# Reading a minibinder's interface with a DUF2958 protein

Let's begin with the surface the binder covers. It belongs to a DUF2958 domain-containing protein from Pirellulaceae, and it consists mostly of loops, with a few residues from strands. It offers leucines and prolines to lean on, backbone groups for hydrogen bonds, and charges of both signs.

Here is the target: MTKRALAAFCFLPHFIVQHPRTKSPAHTLLTKGILAKLPTLGATSENRDPIVQVKWFTPDANWTWWVIEYDPESRIAYGLVRGLEQEFGTFALDEIEECRGALGLPVERDLHFDPQPVSQVMNRA

And here is the starting minibinder, a helical chain of 63 residues: MEYYLKLFDEYPPDVVYDGLINLYKNGAEHGDEERRKEMIEVMRAFRDRYGEKFPDWIKKELA

Folding the sequences together gives this model.
Amino acid sequence: MTKRALAAFCFLPHFIVQHPRTKSPAHTLLTKGILAKLPTLGATSENRDPIVQVKWFTPDANWTWWVIEYDPESRIAYGLVRGLEQEFGTFALDEIEECRGALGLPVERDLHFDPQPVSQVMNRA
Amino acid sequence: MEYYLKLFDEYPPDVVYDGLINLYKNGAEHGDEERRKEMIEVMRAFRDRYGEKFPDWIKKELA
Repeated sequence: MTKRALAAFCFLPHFIVQHPRTKSPAHTLLTKGILAKLPTLGATSENRDPIVQVKWFTPDANWTWWVIEYDPESRIAYGLVRGLEQEFGTFALDEIEECRGALGLPVERDLHFDPQPVSQVMNRA
Repeated sequence: MEYYLKLFDEYPPDVVYDGLINLYKNGAEHGDEERRKEMIEVMRAFRDRYGEKFPDWIKKELA
């Protein structure tokens, strides 16, 4: 699966200073409020333009995740992923939390992102 | 600020340069004005230390 081939695991973390996630708001990928609004996996399958509830991005690389659905038990999310290409897919929160970019920085939640239909996000491409 | 300045000694200059560009771009793209402004200061420090110039699209910010 090509969209995960360039995840942070490709940045050879053994020689990069890896920075831990802190208590800062940007390092908290899911809040209680966001969790309450996120549909479980498959719940928006009949919706042609589902709402993106949260946006995650690599501060020191070029990856972005726009999250539409999330299952708290499996910790698997579904949404739009932009890396080398932009495509819909599933991704594991555990992997996102461990993801580091080229300077060893953790993935952040966009604190300025307002929930919006996924079509609004795709028009920026 | 001090967090990013440590990167100058931890990574090769070309890696730091590319990372700083991405941090600036991501601050601007994701509406993080605080980070965008901080990255301008960090990029000025990089320029002063290594003599590197940044792409034209951000040069007016480094004036």

We follow a ranked series of variants, each made from the running best and compared with it. Every structure and binding effect is a computed estimate that experiments would have to confirm.

At the outset, the binder's first helix lies against the target loops carrying His19 and Leu103. Its second helix runs past target Pro59 toward Lys55 and Arg82, and its third reaches target Glu108.

## The first two helices and the target's loops

Our first step pairs Leu7→Trp with Asn26→Phe. In the first helix, Leu7 rests on target Leu103. In the second, Asn26 touches target Phe57 and Pro59 and hydrogen-bonds to the backbone of Thr58, Pro59 and Ala61. With both replacements present, the binder's hold is predicted to loosen, so we keep the starting design. No reliable bound structure emerges. Phenylalanine cannot make the amide's hydrogen bonds, and tryptophan may be too bulky, but we cannot separate the two effects.

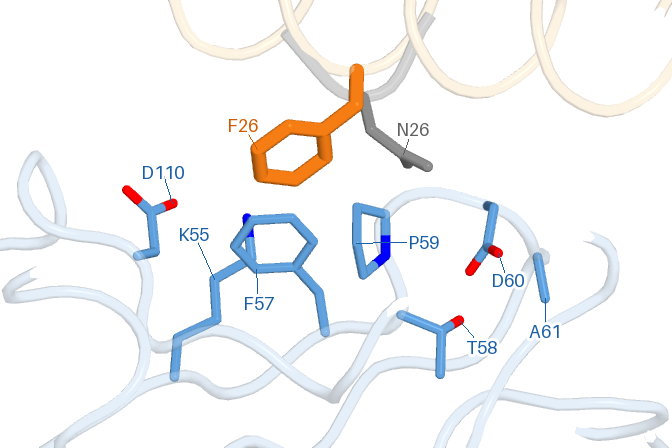
Asn26→Phe beside target Phe57 through Ala61, with the old side chain gray, the new one orange and target residues blue. Throughout, dashed lines are the polar contacts of just the one model drawn; only those that persist from model to model count as bonds in the text.

Next comes Glu10→Met, in the first helix, where the glutamate leans on target Val17. This variant gives about the same predicted affinity and is set aside. Methionine keeps that contact and adds target Phe15, while binder Tyr3 loses a hydrogen bond to target His19. The extra nonpolar contact apparently brings no net benefit.

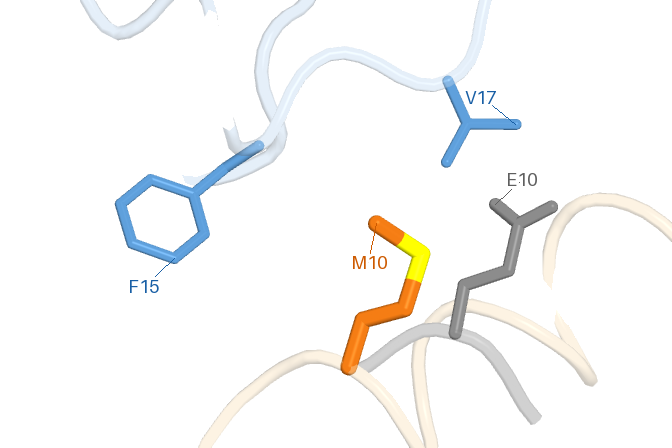
Glu10→Met with target Phe15 and Val17.

Now consider Leu23→Ile, in the second helix, where leucine sits against target Pro59 and Leu105. The modelled interface is likely on a par with the running best, so leucine stays. Isoleucine touches target Asp60 and Leu105, and its backbone hydrogen-bonds to that of Pro59. Either branching pattern seems to serve.

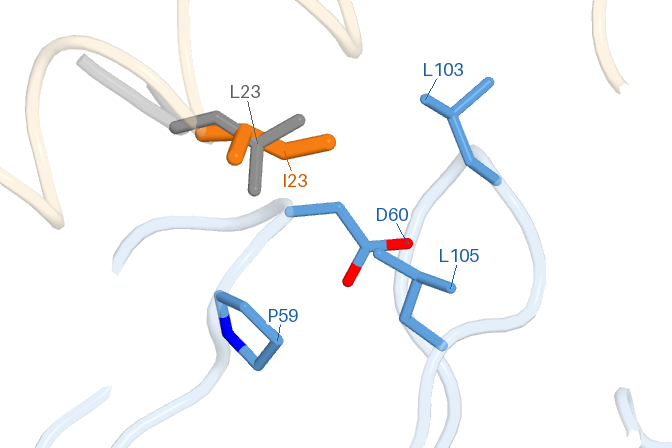
Leu23→Ile among target Pro59, Asp60, Leu103 and Leu105.

Staying in that helix, we combine Val15→Leu with Asn26→Glu. Val15 only grazes target Ala102 and Leu103, while Asn26 bonds to the backbone around target Pro59. The pair is expected to impair binding, and we keep neither replacement. The variant cannot be placed on the target with confidence. Glutamate lacks the amide's hydrogen-bond donor and brings negative charge near target Asp60, though the leucine could also contribute.

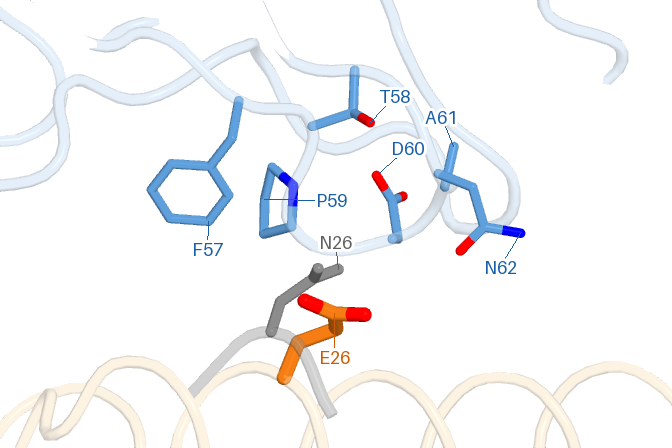
Asn26→Glu beside the target stretch from Phe57 to Asn62.

Take Asn22→His together with Arg35→Pro. Asn22, in the second helix, touches target Asp60 and Ala61, and Arg35, in the third, forms a salt bridge with target Glu108. Relative to the running best, the variant is predicted to bind about equally, and it is not adopted. Histidine keeps both contacts and adds target Asn62, while proline has no lasting partner. Gains may offset the lost bridge, but this step cannot establish that.

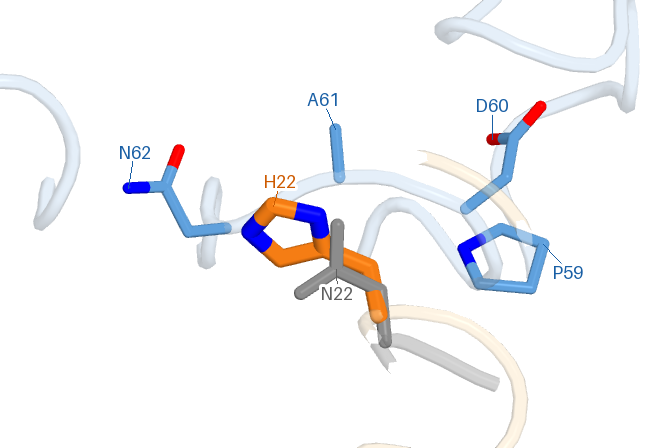
Asn22→His with target Pro59, Asp60, Ala61 and Asn62.

Back in the first helix, Tyr3→Ile replaces a ring that contacts target His19 and Leu105 and hydrogen-bonds to the histidine. In this binder, the replacement leaves computed binding about where it is, and tyrosine stays. Isoleucine merely brushes target His19, which suggests that the tyrosine contributes less than its contacts imply.

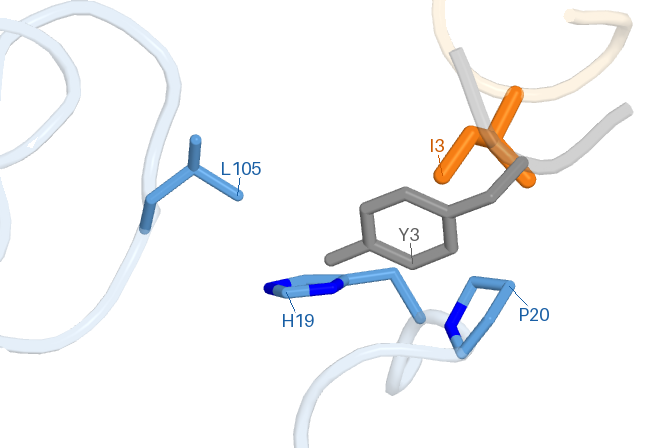
Tyr3→Ile near target His19, Pro20 and Leu105.

Val15→Ile adds a carbon to the side chain that skims target Ala102 and Leu103. With isoleucine present, the binder's grip is expected to hold steady, so the running best stands. The new residue touches the same pair just as lightly, and presumably buries little extra surface.

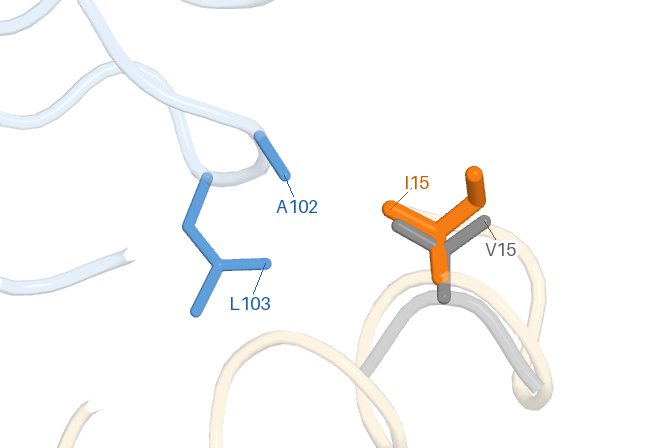
Val15→Ile beside target Ala102 and Leu103.

Glu10→Lys reverses the charge of the residue lying on target Val17. The result is rough parity in predicted affinity, and we keep glutamate. Lysine leans on target Phe15 instead, and elsewhere binder Glu29 loses its salt bridge to target Arg82. Since negative, neutral and positive residues rank alike at binder position 10, charge seems unimportant there.

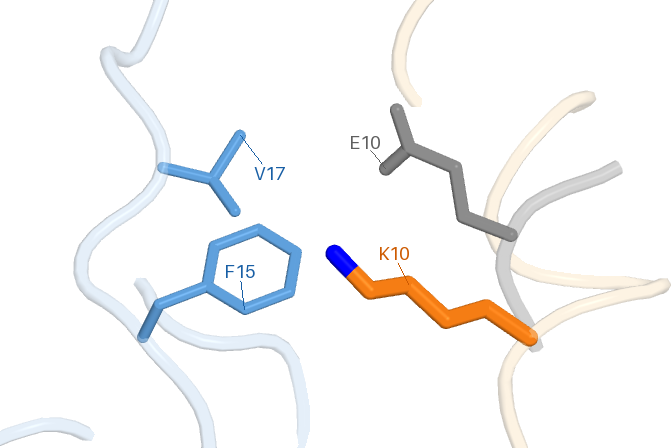
Glu10→Lys with target Phe15 and Val17.

Leu23→Phe puts a ring where leucine meets target Pro59 and Leu105. The computed interface is likely equal to that of the running best, which stays in place. Phenylalanine contacts target Leu103 and Leu105 and makes a backbone hydrogen bond with Pro59, while binder Tyr3 and Tyr11 lose their packing against those leucines. This looks like an even trade.

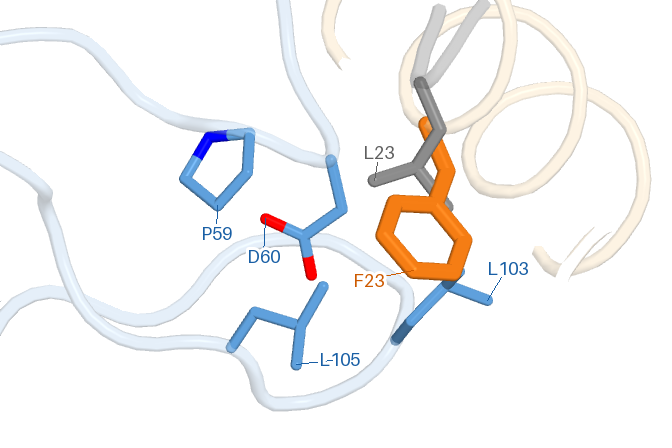
Leu23→Phe among target Pro59, Asp60, Leu103 and Leu105.

## Around the end of the second helix

This step joins Tyr3→Leu to His30→Tyr. Tyr3 contacts target His19 and Leu105. His30, at the end of the second helix, hydrogen-bonds to target Lys55 and presses against it, Phe57 and Asp110. Together the replacements are predicted to impair binding severely, and both are dropped. There is no trustworthy complex to inspect. Because binder position 3 tolerates isoleucine, crowding by the larger ring at position 30 is the likelier cause, though it is not isolated.

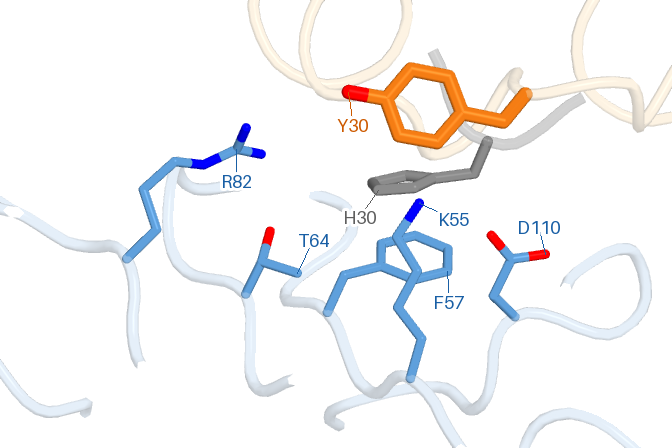
His30→Tyr, with the variant laid onto the earlier design's pose, near target Lys55, Phe57, Thr64, Arg82 and Asp110.

His30→Asn changes that histidine alone, again facing target Lys55, Phe57 and Asp110. Relative to the running best, this variant is predicted to bind far better, and it becomes our new running best. Asparagine retains the hydrogen bond to target Lys55 and the contact with Asp110, but gives up Phe57. Nearby, binder Asp32 now rests on target His112. We can infer that a smaller polar group fits this charged patch more comfortably while still accepting the lysine's hydrogen bond.

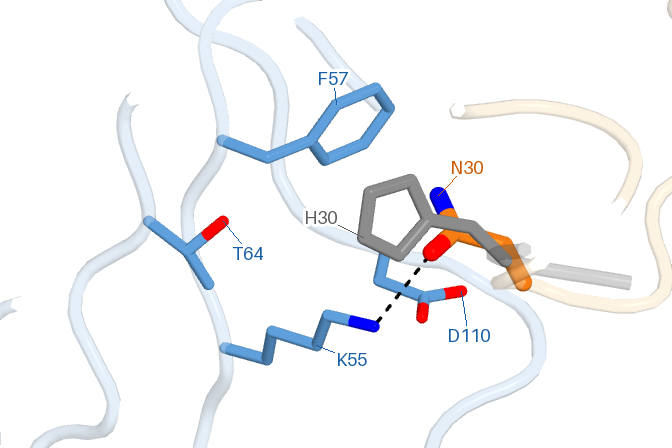
His30→Asn with target Lys55, Phe57, Thr64 and Asp110.

With Asn30 carried forward, we apply Leu20→Thr and Arg35→Glu. Leu20, in the second helix, scarcely reaches target Leu103, and Arg35 pairs with target Glu108. In this binder, the combination sharply reduces predicted binding and is discarded. The bound arrangement is uncertain. Glutamate would face a like charge, and threonine, a poorer helix former than leucine, might unsettle the fold. Either could be responsible.

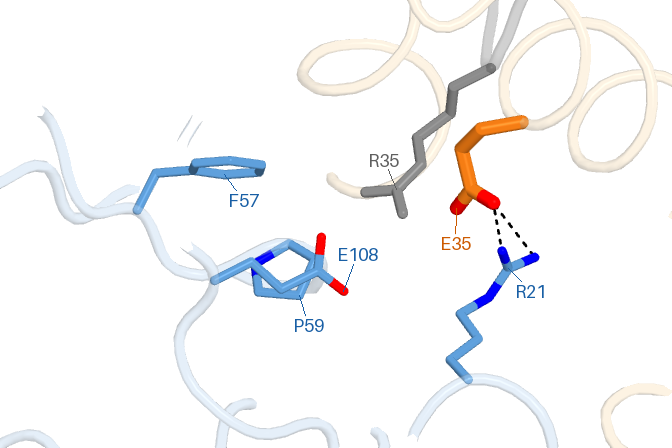
Arg35→Glu near target Arg21, Phe57, Pro59 and Glu108.

In the loop after the second helix, Gly31→His adds a side chain where glycine now only grazes target His112. With histidine present, the modelled hold stays about the same, and glycine remains. The histidine makes equally faint contact with that residue, so it seems to find nothing useful to grip.

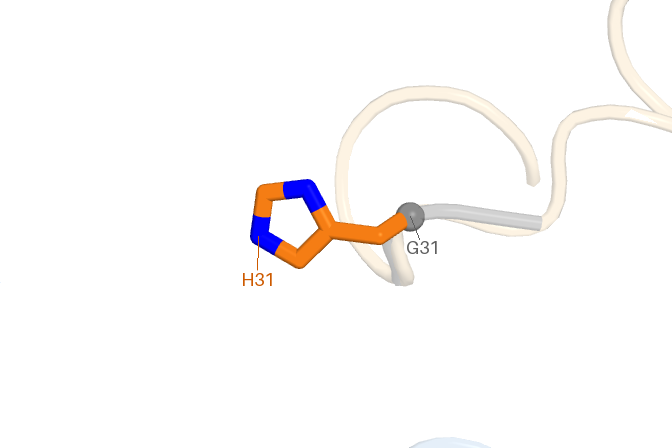
Gly31→His, with no target residue close enough to be drawn.

## The outer surface and the contact face

Now we pair Lys6→Glu, in the first helix, with Lys59→Glu, in the fourth. Neither lysine has a steady partner on the target. The variant shows a gain in predicted affinity, and both replacements enter the running best. Neither glutamate has a steady partner either, so the contacts do not explain the result. Overall charge or helix stability might matter, and neither replacement can claim the credit alone.

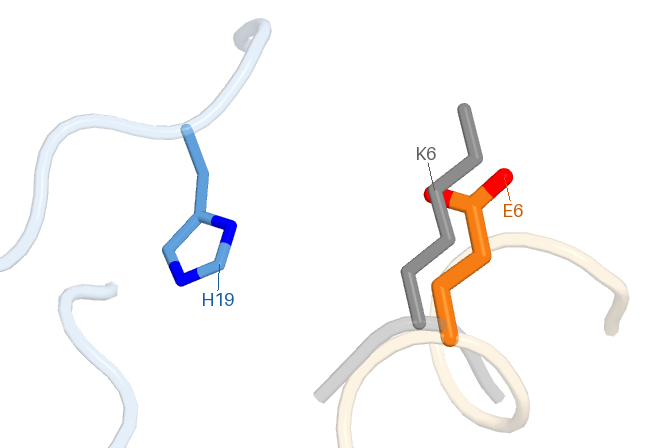
Lys6→Glu with target His19.

Tyr3→Asn puts a short amide in place of the ring lying on target His19 and Leu105. The predicted interface likely matches that of the running best, so we leave the replacement out. Asparagine only just reaches target Pro20. As with isoleucine, the aromatic contacts appear dispensable.

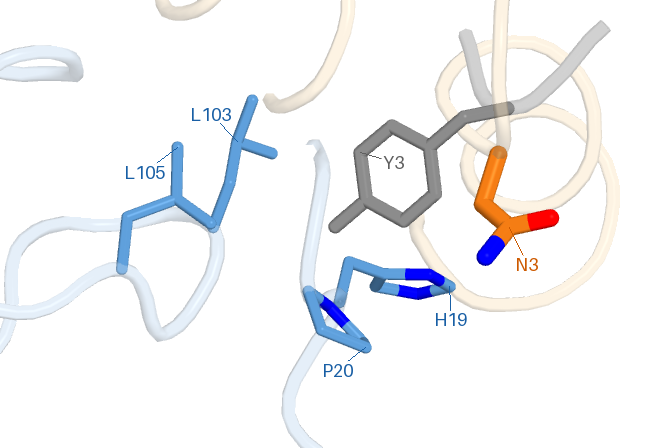
Tyr3→Asn near target His19, Pro20, Leu103 and Leu105.

Next we have Leu23→Trp with Asn26→Arg. Leu23 contacts target Pro59, Asp60 and Leu105, while Asn26 touches target Phe57 and bonds to the backbone of Thr58, Pro59 and Ala61. The pair is expected to weaken binding greatly and is not retained. Tryptophan reaches target Leu103 and Leu105, and arginine hydrogen-bonds to target Thr64 and the backbone of Thr58, Ala61 and Trp63. But the binder shifts, and its Tyr11 and Val15 lose their packing on target Leu103 and Ala102, respectively. The added bulk may unseat it, at a cost the new contacts cannot repay.

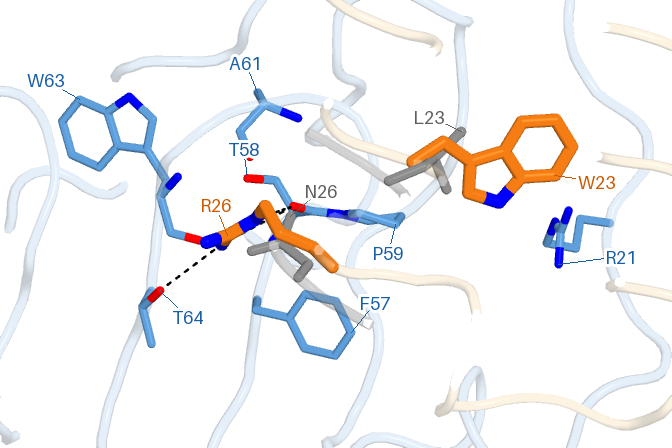
Asn26→Arg and Leu23→Trp with target residues including Phe57, Thr58, Pro59, Ala61, Trp63 and Thr64.

Arg35→His changes only the salt-bridge partner of target Glu108. Relative to the running best, it is predicted to bind far worse, so arginine stays. We get no dependable placement, but histidine is shorter and mostly uncharged, and probably cannot sustain the bridge. Remember, though, that proline is tolerated here alongside Asn22→His in the starting design. The bridge's value may depend on the rest of the binder.

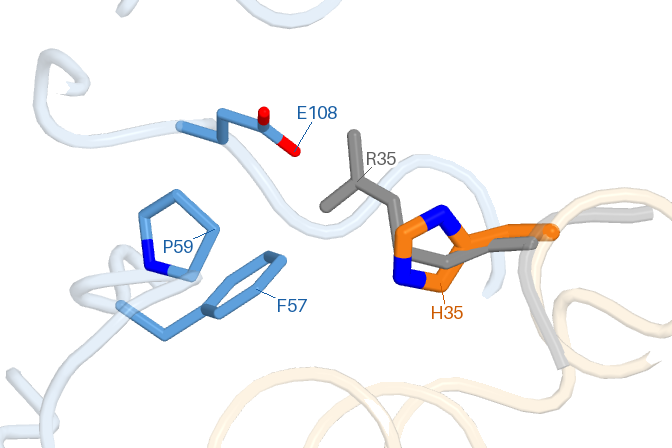
Arg35→His, with the variant laid onto the earlier design's pose, near target Phe57, Pro59 and Glu108.

Val16→Arg alters a second-helix residue in glancing contact with target Leu103. In this binder, it greatly reduces computed binding, and we keep valine. Arginine touches that leucine just as lightly, so the contacts offer little explanation. A long, charged side chain may be costly in nonpolar surroundings.

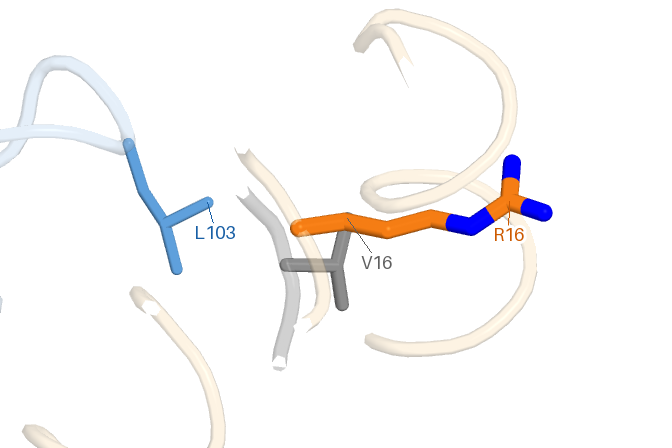
Val16→Arg beside target Leu103.

Now take Tyr3→Gly with Val15→Gln. Tyr3 lies on target His19 and Leu105, and Val15 by now sits against target Ala102. With both present, the binder's hold is predicted to tighten, and this becomes the running best. Glycine only skims target His19 and Pro20, while glutamine keeps the contact with target Ala102 and adds a hydrogen bond to its backbone. Binder Tyr4 settles on target Pro20, and binder Val16 on target Leu103. The new bond, the room left by the ring, or both may account for the gain.

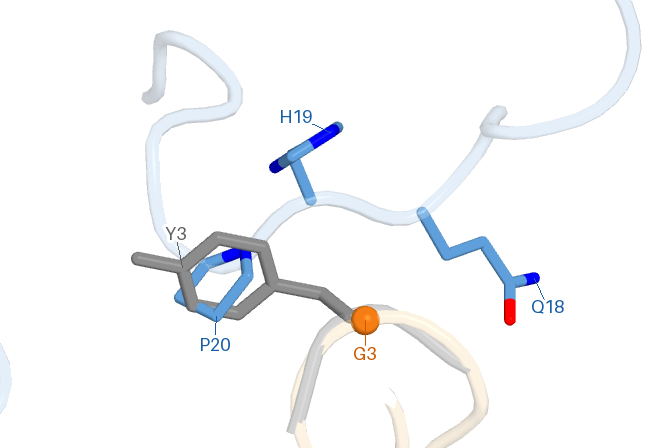
Tyr3→Gly, with the old binder laid onto the new pose, near target Gln18, His19 and Pro20.

## The interface as a whole

The overall best carries Tyr3→Gly, Lys6→Glu, Val15→Gln, His30→Asn and Lys59→Glu. It is predicted to bind far better than the start, and its interface is modelled with confidence.

Here is its sequence: MEGYLELFDEYPPDQVYDGLINLYKNGAENGDEERRKEMIEVMRAFRDRYGEKFPDWIEKELA

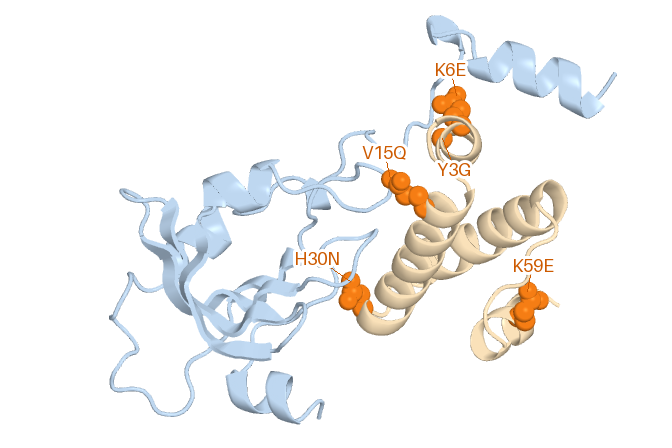
The whole final complex, with the target pale blue, the binder pale orange and side chains that differ from the start as orange spheres.

So what does this target want? The predictions favor compact amides on the binder's second helix: Asn26 for the backbone around target Pro59, and Asn30, the clearest single improvement, for target Lys55. They favor nonpolar cover for target Leu103 and Leu105, supplied by binder Leu7, Tyr11, Val16 and Leu23, with isoleucine or phenylalanine also acceptable at position 23. The preferred design keeps salt bridges from binder Glu29 to target Arg82 and from binder Arg35 to target Glu108.

Binder Gln15 with Gly3, and Glu6 with Glu59, are favored as pairs, while positions 3 and 10 tolerate varied chemistry. The predictions argue against arginine at binder position 16 and histidine at 35. With less certainty, because those replacements come in pairs, they also discourage glutamate at 35, a larger ring at 30, and bulk or charge at 26.